The site on PsiF, a phosphate starvation-inducible protein from Steroidobacter, mixes greasy leucine, methionine and aromatic side chains with lysines and aspartates. A binder has to cover the nonpolar surface without stranding the charges around it. All structures and binding outcomes here are computed, not measured.

Target sequence: MQPLCRSTALAVLVLLGAVPGYAAEEQAMQQKMADCSAQAQAQNLIGDVHESFMKMCMDPKYKSASQQEMLKKCHISASAQDFKGDALHQFMNTCMKQ

Starting minibinder: MSKKEIKKEIKRRVKETIKEAEEALEEFKKHEVDEIDILEEFIEELKEVEEKGEFKYKKLLKIIKKANQDLPFFDATDAFLQILQLKQLENKLN

Co-folded model of the target and the binder:
Amino acid sequence: MQPLCRSTALAVLVLLGAVPGYAAEEQAMQQKMADCSAQAQAQNLIGDVHESFMKMCMDPKYKSASQQEMLKKCHISASAQDFKGDALHQFMNTCMKQ
Amino acid sequence: MSKKEIKKEIKRRVKETIKEAEEALEEFKKHEVDEIDILEEFIEELKEVEEKGEFKYKKLLKIIKKANQDLPFFDATDAFLQILQLKQLENKLN
């Protein structure tokens, strides 16, 4: 009755219950929900407007205010350096990683 | 707030949001942003609110979602909040 040694059984349970990134993804989702909820509360959003805000804020493609500000700052910097076309795209990829 | 005060605040927010969007449009032209039509559509819809009182809330939300994802020089997050506040003010008129 030791077909799975204690180490093997623990390894199997860890692999089944501890998918890489699963705990971090759940915590990131809870943090995002808390951040979105705090923003809605600060703006005094209620009813159907609160629902509309939460739906968009929780969308994986939604850019936060800080991401939008970074996007704006990167484009301003690119324009100051007269980057266009492919050079602009390459600069933006590097700048947005800051 | 009275209905008169609510309508005045709606007009103030719409005018301010149009001004910010028009300033962003000038930056788009300067920086040759490809998605300029999104911002032009947003301004056009806001002018319909200002001139005719036609507040197409769901249409404006779709435009803002696209702007948030695609437009670099526009504070789409602030614009989003302005549309939501406008909807809350409009709800008070009913």
């Amino acid at each position: 009755m030791q077909p799975l040694c204690r180490s093997t059984a623990l390894a199997v349970l860890v692999l089944l219950g501890a998918v890489p990134g699963y705990a971090a993804e759940e915590q990131a989702m809870q943090q995002k929900m808390a951040d979105c909820s705090a923003q809605a509360q600060a703006q005094n959003l209620i009813g159907d407007v609160h629902e509309s805000f939460m739906k968009m804020c929780m969308d994986p493609k939604y850019k936060s205010a800080s991401q939008q500000e970074m996007l704006k700052k990167c484009h301003i910097s690119a324009s100051a350096q007269d980057f266009k076309g492919d050079a602009l795209h390459q600069f933006m990829n590097t700048c947005m990683k800051q | 707030m009275s209905k008169k005060e609510i309508k005045k605040e709606i007009k103030r927010r719409v005018k301010e949001t149009i001004k910010e969007a028009e300033e962003a449009l000038e930056e788009f032209k300067k920086h040759e942003v490809d998605e300029i039509d999104i911002l032009e559509e947003f301004i056009e819809e806001l002018k319909e609110v200002e001139e005719k009182g036609e507040f197409k809330y769901k249409k404006l939300l779709k435009i803002i979602k696209k702007a948030n994802q695609d437009l670099p020089f526009f504070d789409a997050t602030d614009a989003f909040l302005q549309i939501l506040q406008l909807k809350q003010l409009e709800n008070k008129l009913n």

Changes are always to the binder, and each candidate is compared with the baseline, the best design up to that point.

L84S+K87M alters helix 4, where L84 rests against target L45, V49 and F53, and K87 against V49. Predicted affinity decreases. M87 still reaches V49, but S84 keeps only L45. Lost nonpolar packing is the likely cost, though neither change is tested alone.

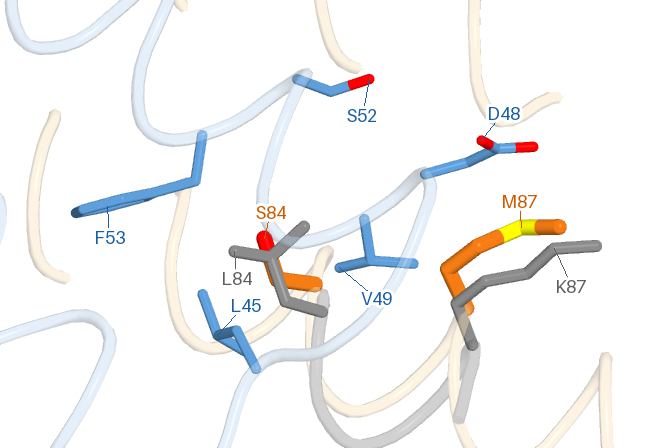
L84S+K87M near target L45, V49 and F53, with old side chains gray, new ones orange and target residues blue. The close-ups each come from a single predicted structure, whose polar contacts are dashed; the text counts only contacts that most of the models share.

Q69D replaces a helix 3 glutamine that lies against target K61 and hydrogen-bonds through its backbone to K63. The candidate is predicted to bind more tightly and becomes the baseline. D69 forms a salt bridge with target K61, which may help, but the pose also shifts and binder F28 and K30 gain contacts.

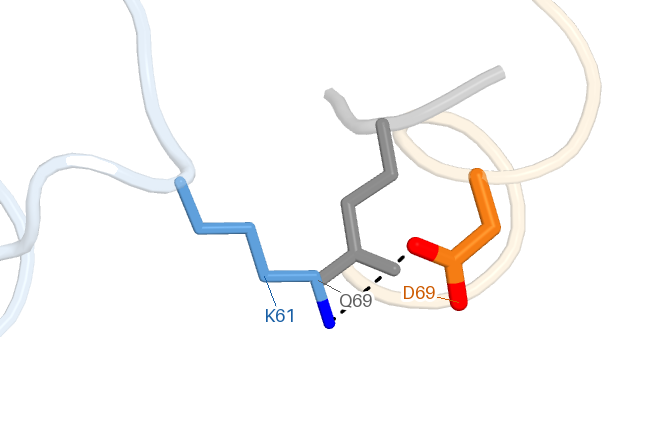
Q69D beside target K61, with the old binder overlaid on the new pose.

E32R+N91D changes loop residue E32, which leans on target K84, and helix 4 residue N91, which grazes target V49. The modelled interaction gets much weaker. R32 only brushes target G85, and D91 has no stable partner. Both changes could bring like charges together, near target K84 and D48 respectively.

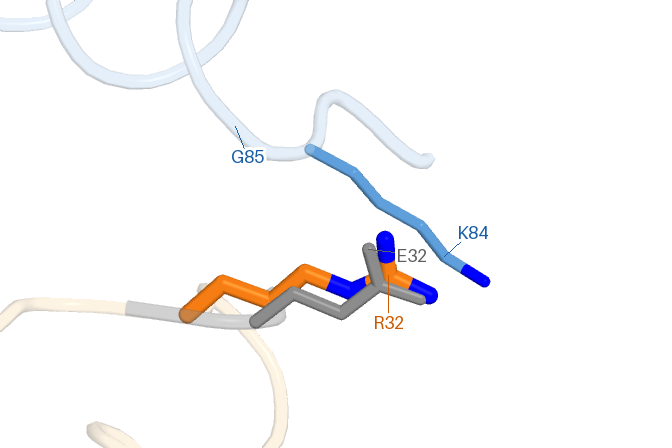
E32R near target K84 and G85.

Y57L swaps a helix 3 tyrosine that only skims target S52. This candidate is expected to be a weaker binder. L57 settles against target V49, while binder F28, K30 and H31 lose contacts elsewhere. Leucine cannot make the hydrogen bond to S52 that tyrosine forms in several other models, which may matter.

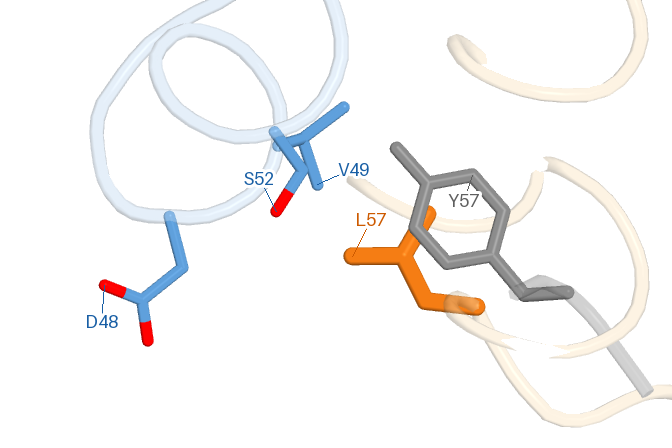
Y57L near target D48, V49 and S52, with the old binder overlaid on the new pose.

F73H changes a loop phenylalanine that sits against target H89 and M92, its backbone hydrogen-bonded to H75. Predicted affinity decreases sharply. H73 keeps those contacts and adds a hydrogen bond to target N93, so the local contacts do not explain the drop. A more polar ring may be costly to bury beside methionine.

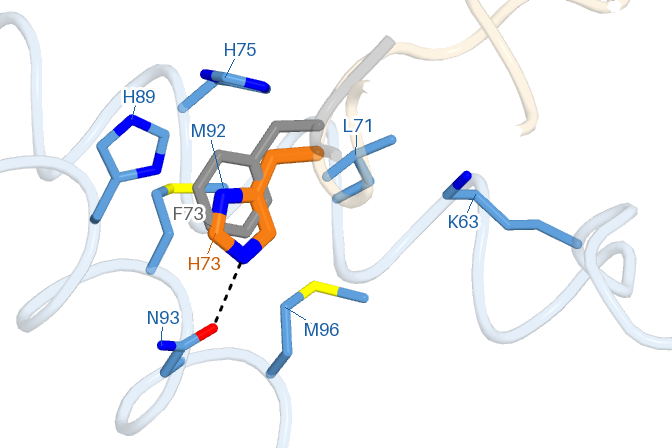
F73H among target H75, H89, M92 and N93.

K65Q removes the charge from a helix 3 lysine in glancing contact with target Y62. The modelled interaction is about unchanged, and the baseline stays. Q65 touches Y62 just as lightly, suggesting that the position contributes little in this pose.

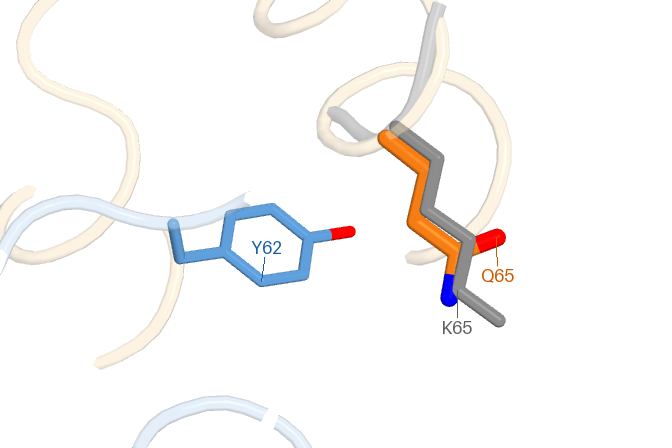
K65Q next to target Y62.

D34N+A76L changes a loop aspartate with no stable target contact and a helix 4 alanine that meets target Y62. Predicted affinity increases, and both changes join the baseline. N34 remains unengaged, while L76 lies against Y62 and binder K65 now packs against target M56. A larger nonpolar side chain may cover the tyrosine better, but the pairing leaves the credit unassigned.

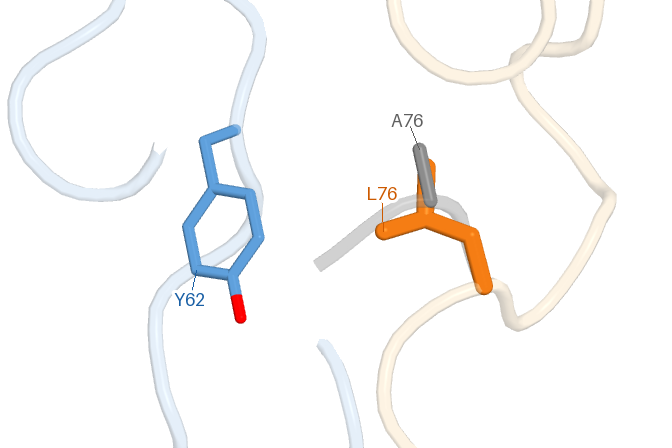
A76L against target Y62.

K65Q+N68D alters helix 3, where K65 now contacts target M56 and forms a salt bridge with D59, and N68 fits against target M56, K61 and Y62. The pair is predicted to bind more weakly. The pose shifts, Q65 makes only a backbone hydrogen bond to target K61, and D68 scarcely reaches that lysine. The earlier neutral K65Q result points toward N68D, but K65 had less to lose then.

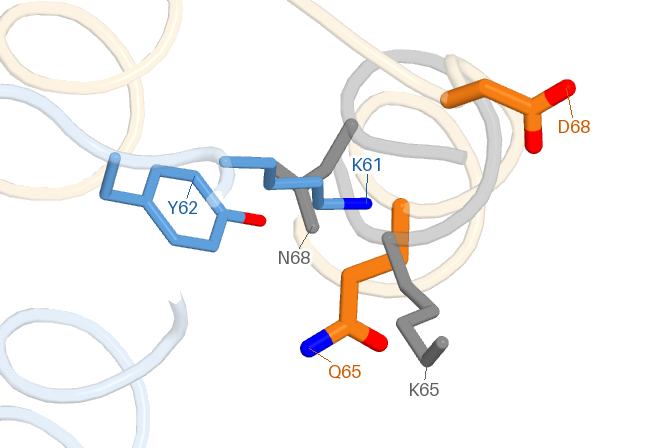
K65Q+N68D near target K61 and Y62, with the old binder overlaid on the new pose.

I64M replaces a helix 3 isoleucine that grazes target M56. Predicted affinity holds about level, and the change is not kept. M64 also only grazes M56, so the more flexible side chain apparently finds nothing more to grip.

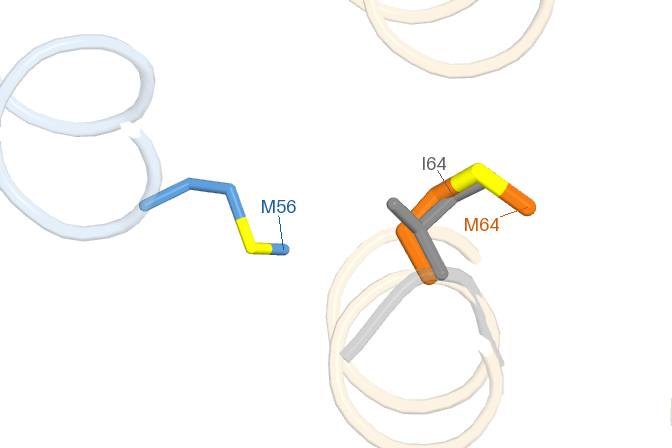
I64M beside target M56.

D69E lengthens an aspartate that, in the current baseline, hydrogen-bonds through its backbone to target K61 and sits near the like charge of target D59. The modelled interaction gets weaker. E69 hardly meets K61, and binder N68 loses its packing against target M56, K61 and Y62. With charge unchanged, side-chain length seems to matter here.

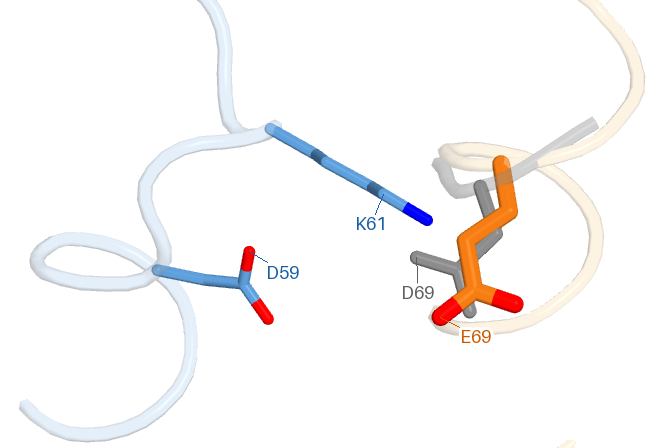
D69E near target D59 and K61.

F73L+D75V changes two loop residues: F73, now nestled against target H89, M92, N93 and M96, and D75, which touches target L71. The candidate is expected to bind about as well as the baseline, which stays. The pose shifts, putting L73 against target K61 and leaving V75 without a stable partner. This looks like an alternative arrangement, with leucine doing a different job from phenylalanine.

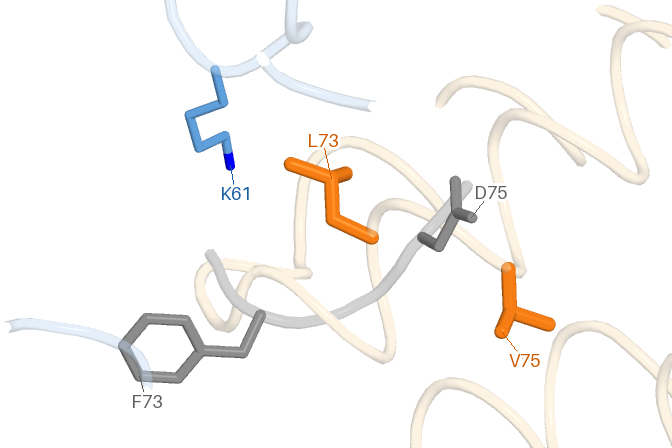
F73L+D75V and target K61, with the old binder overlaid on the new pose.

E35S+F73V shrinks loop residue E35, which brushes target H89, along with the ring that covers target H89, M92, N93 and M96. The result is expected to be a much weaker binder. No reliable pose emerges, so new contacts cannot be read. Valine may be too short for that patch, although E35S could contribute.

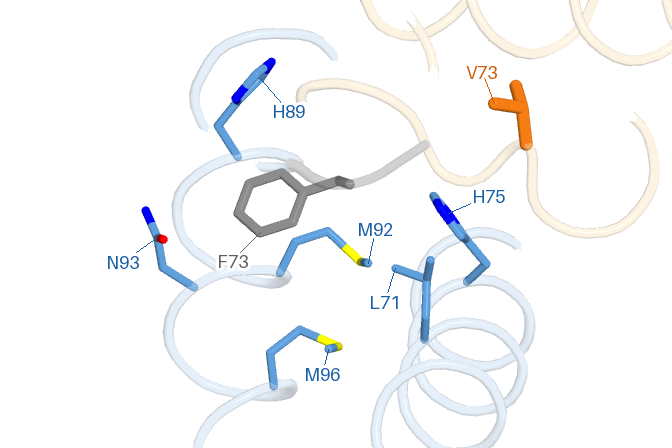
F73V near target H89, M92 and M96, with the variant overlaid on the earlier pose.

F73Q+T77Y replaces the same ring and a helix 4 threonine that touches and hydrogen-bonds to target Q68. Predicted affinity decreases steeply. Q73 bonds to target N93 and keeps the backbone bond to H75 but loses the packing, while Y77 touches Q68 without a hydrogen bond. As with histidine, a polar link to N93 seems a poor substitute for nonpolar cover, though T77Y may share the cost.

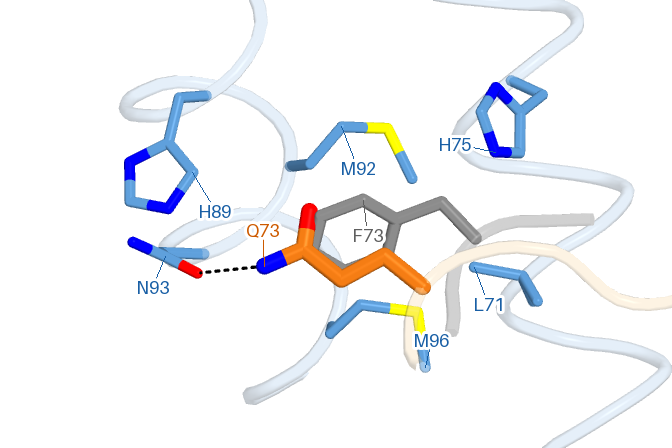
F73Q near target H75, M92, N93 and M96.

F80H+Q85L alters helix 4, where F80 nests among target F53, M56 and Y62, and Q85 hydrogen-bonds to the backbone of target Q43. The modelled interaction gets far weaker, and the binder's placement is too uncertain to interpret. Either a polar ring in a greasy cluster or a leucine unable to make the side-chain hydrogen bond could be responsible.

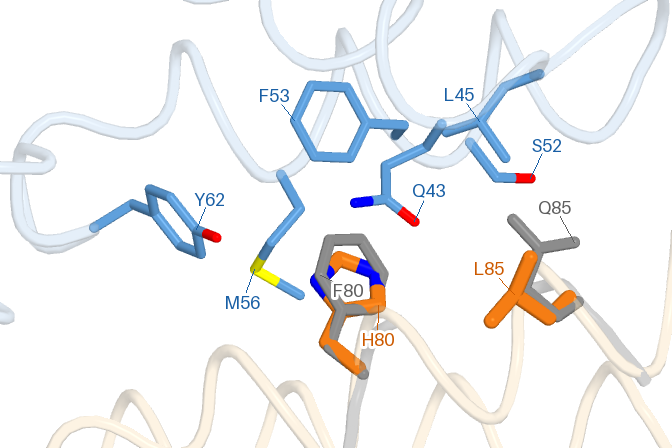
F80H+Q85L near target Q43, F53, M56 and Y62, with the variant overlaid on the earlier pose.

F73I+L81S changes the ring on the target's M92 patch and a helix 4 leucine lying against target Q43 and F53. The candidate is predicted to bind much more weakly, with no dependable pose. Trimming nonpolar side chains at two separate patches plausibly removes too much packing.

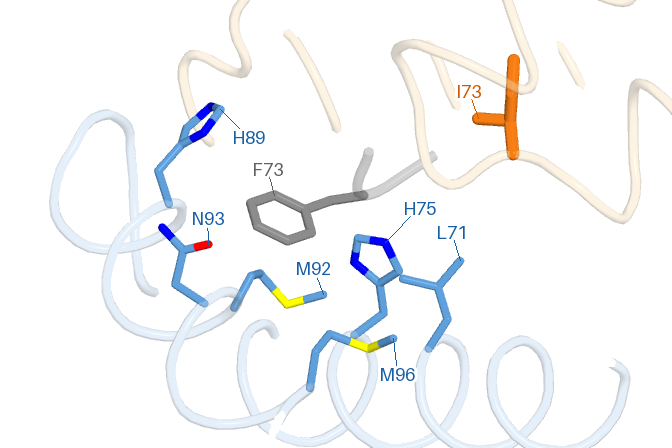
F73I near target H89, M92 and M96, with the variant overlaid on the earlier pose.

N68D+F73L changes the asparagine against target M56, K61 and Y62 and the phenylalanine against target H89, M92, N93 and M96. Predicted affinity decreases greatly. D68 only skims target K61, and L73 moves to target H75 and L88. Both original sets of packing are largely lost. Because F73L was tolerated alongside D75V, its effect probably depends on the accompanying change.

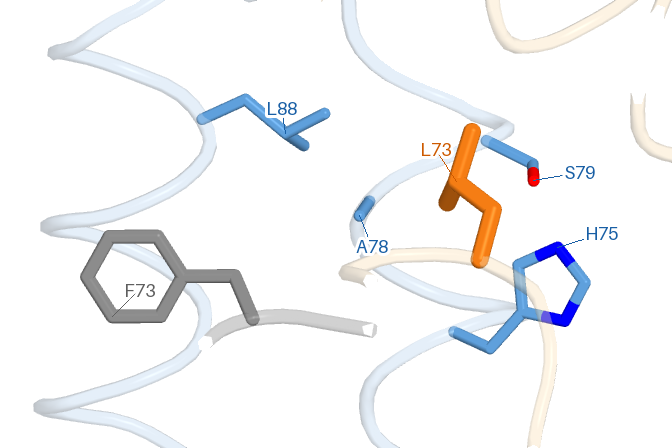
F73L near target H75 and L88, with the old binder overlaid on the new pose.

F28Y+H31Q alters helix 1, where F28 has no stable contact and H31 touches target S79 and hydrogen-bonds to the backbones of F83 and G85. The modelled interaction gets stronger, and the pair is kept. Y28 lightly touches target H75, while Q31 retains the G85 backbone bond and rests on target L88. Binder E27 gains a hydrogen bond to target S79 and binder D75 a salt bridge with target K72, although binder L76 leaves target Y62. The gain may come from this wider resettling.

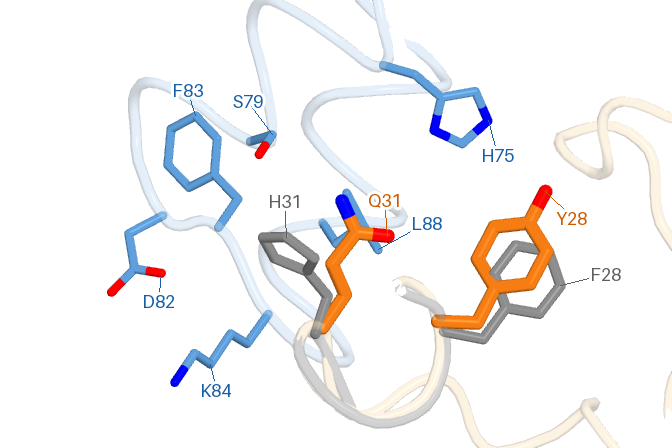
F28Y+H31Q near target H75, S79 and L88.

That candidate is the best overall. It carries F28Y+H31Q+D34N+Q69D+A76L, has a confidently modelled interface and is predicted to bind far more tightly than the start.

Final sequence: MSKKEIKKEIKRRVKETIKEAEEALEEYKKQEVNEIDILEEFIEELKEVEEKGEFKYKKLLKIIKKANDDLPFFDLTDAFLQILQLKQLENKLN

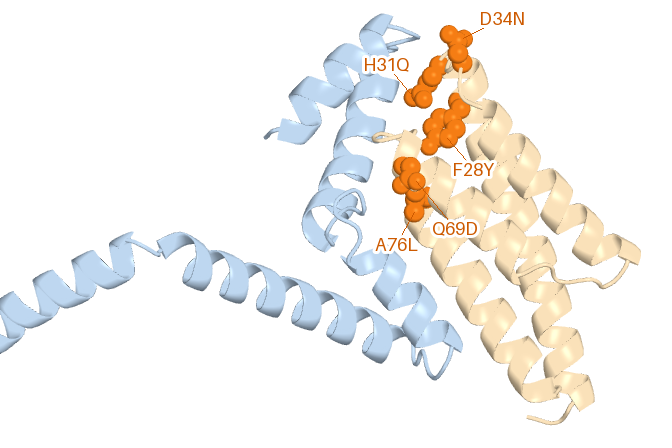
The final complex, with the target pale blue, the binder pale orange and side chains that differ from the start as orange spheres.

The predictions favor a binder that covers two largely nonpolar patches. Binder F80, L81 and L84 cover the one around target F53, which includes L45, V49, M56 and Y62. Large hydrophobic side chains appear to suit it, although these positions were only changed in pairs. Binder F73 covers the other, around target H89, M92 and M96. No replacement improved on phenylalanine, and the only tolerated one came with a second change and a different pose.

Around these patches, the predictions favor keeping binder Y57 by target S52, neutral N68 by target M56 and Y62, and a short aspartate at 69 by target K61. The Y28/Q31 and N34/L76 pairs are favored as units. Binder Q85, Q88 and N91 supply hydrogen bonds along target Q43 to D48, while binder position 64 tolerates methionine. The models argue against small or polar residues on the nonpolar patches, glutamate at binder position 69, and changes that may put like charges beside target K84 or D48.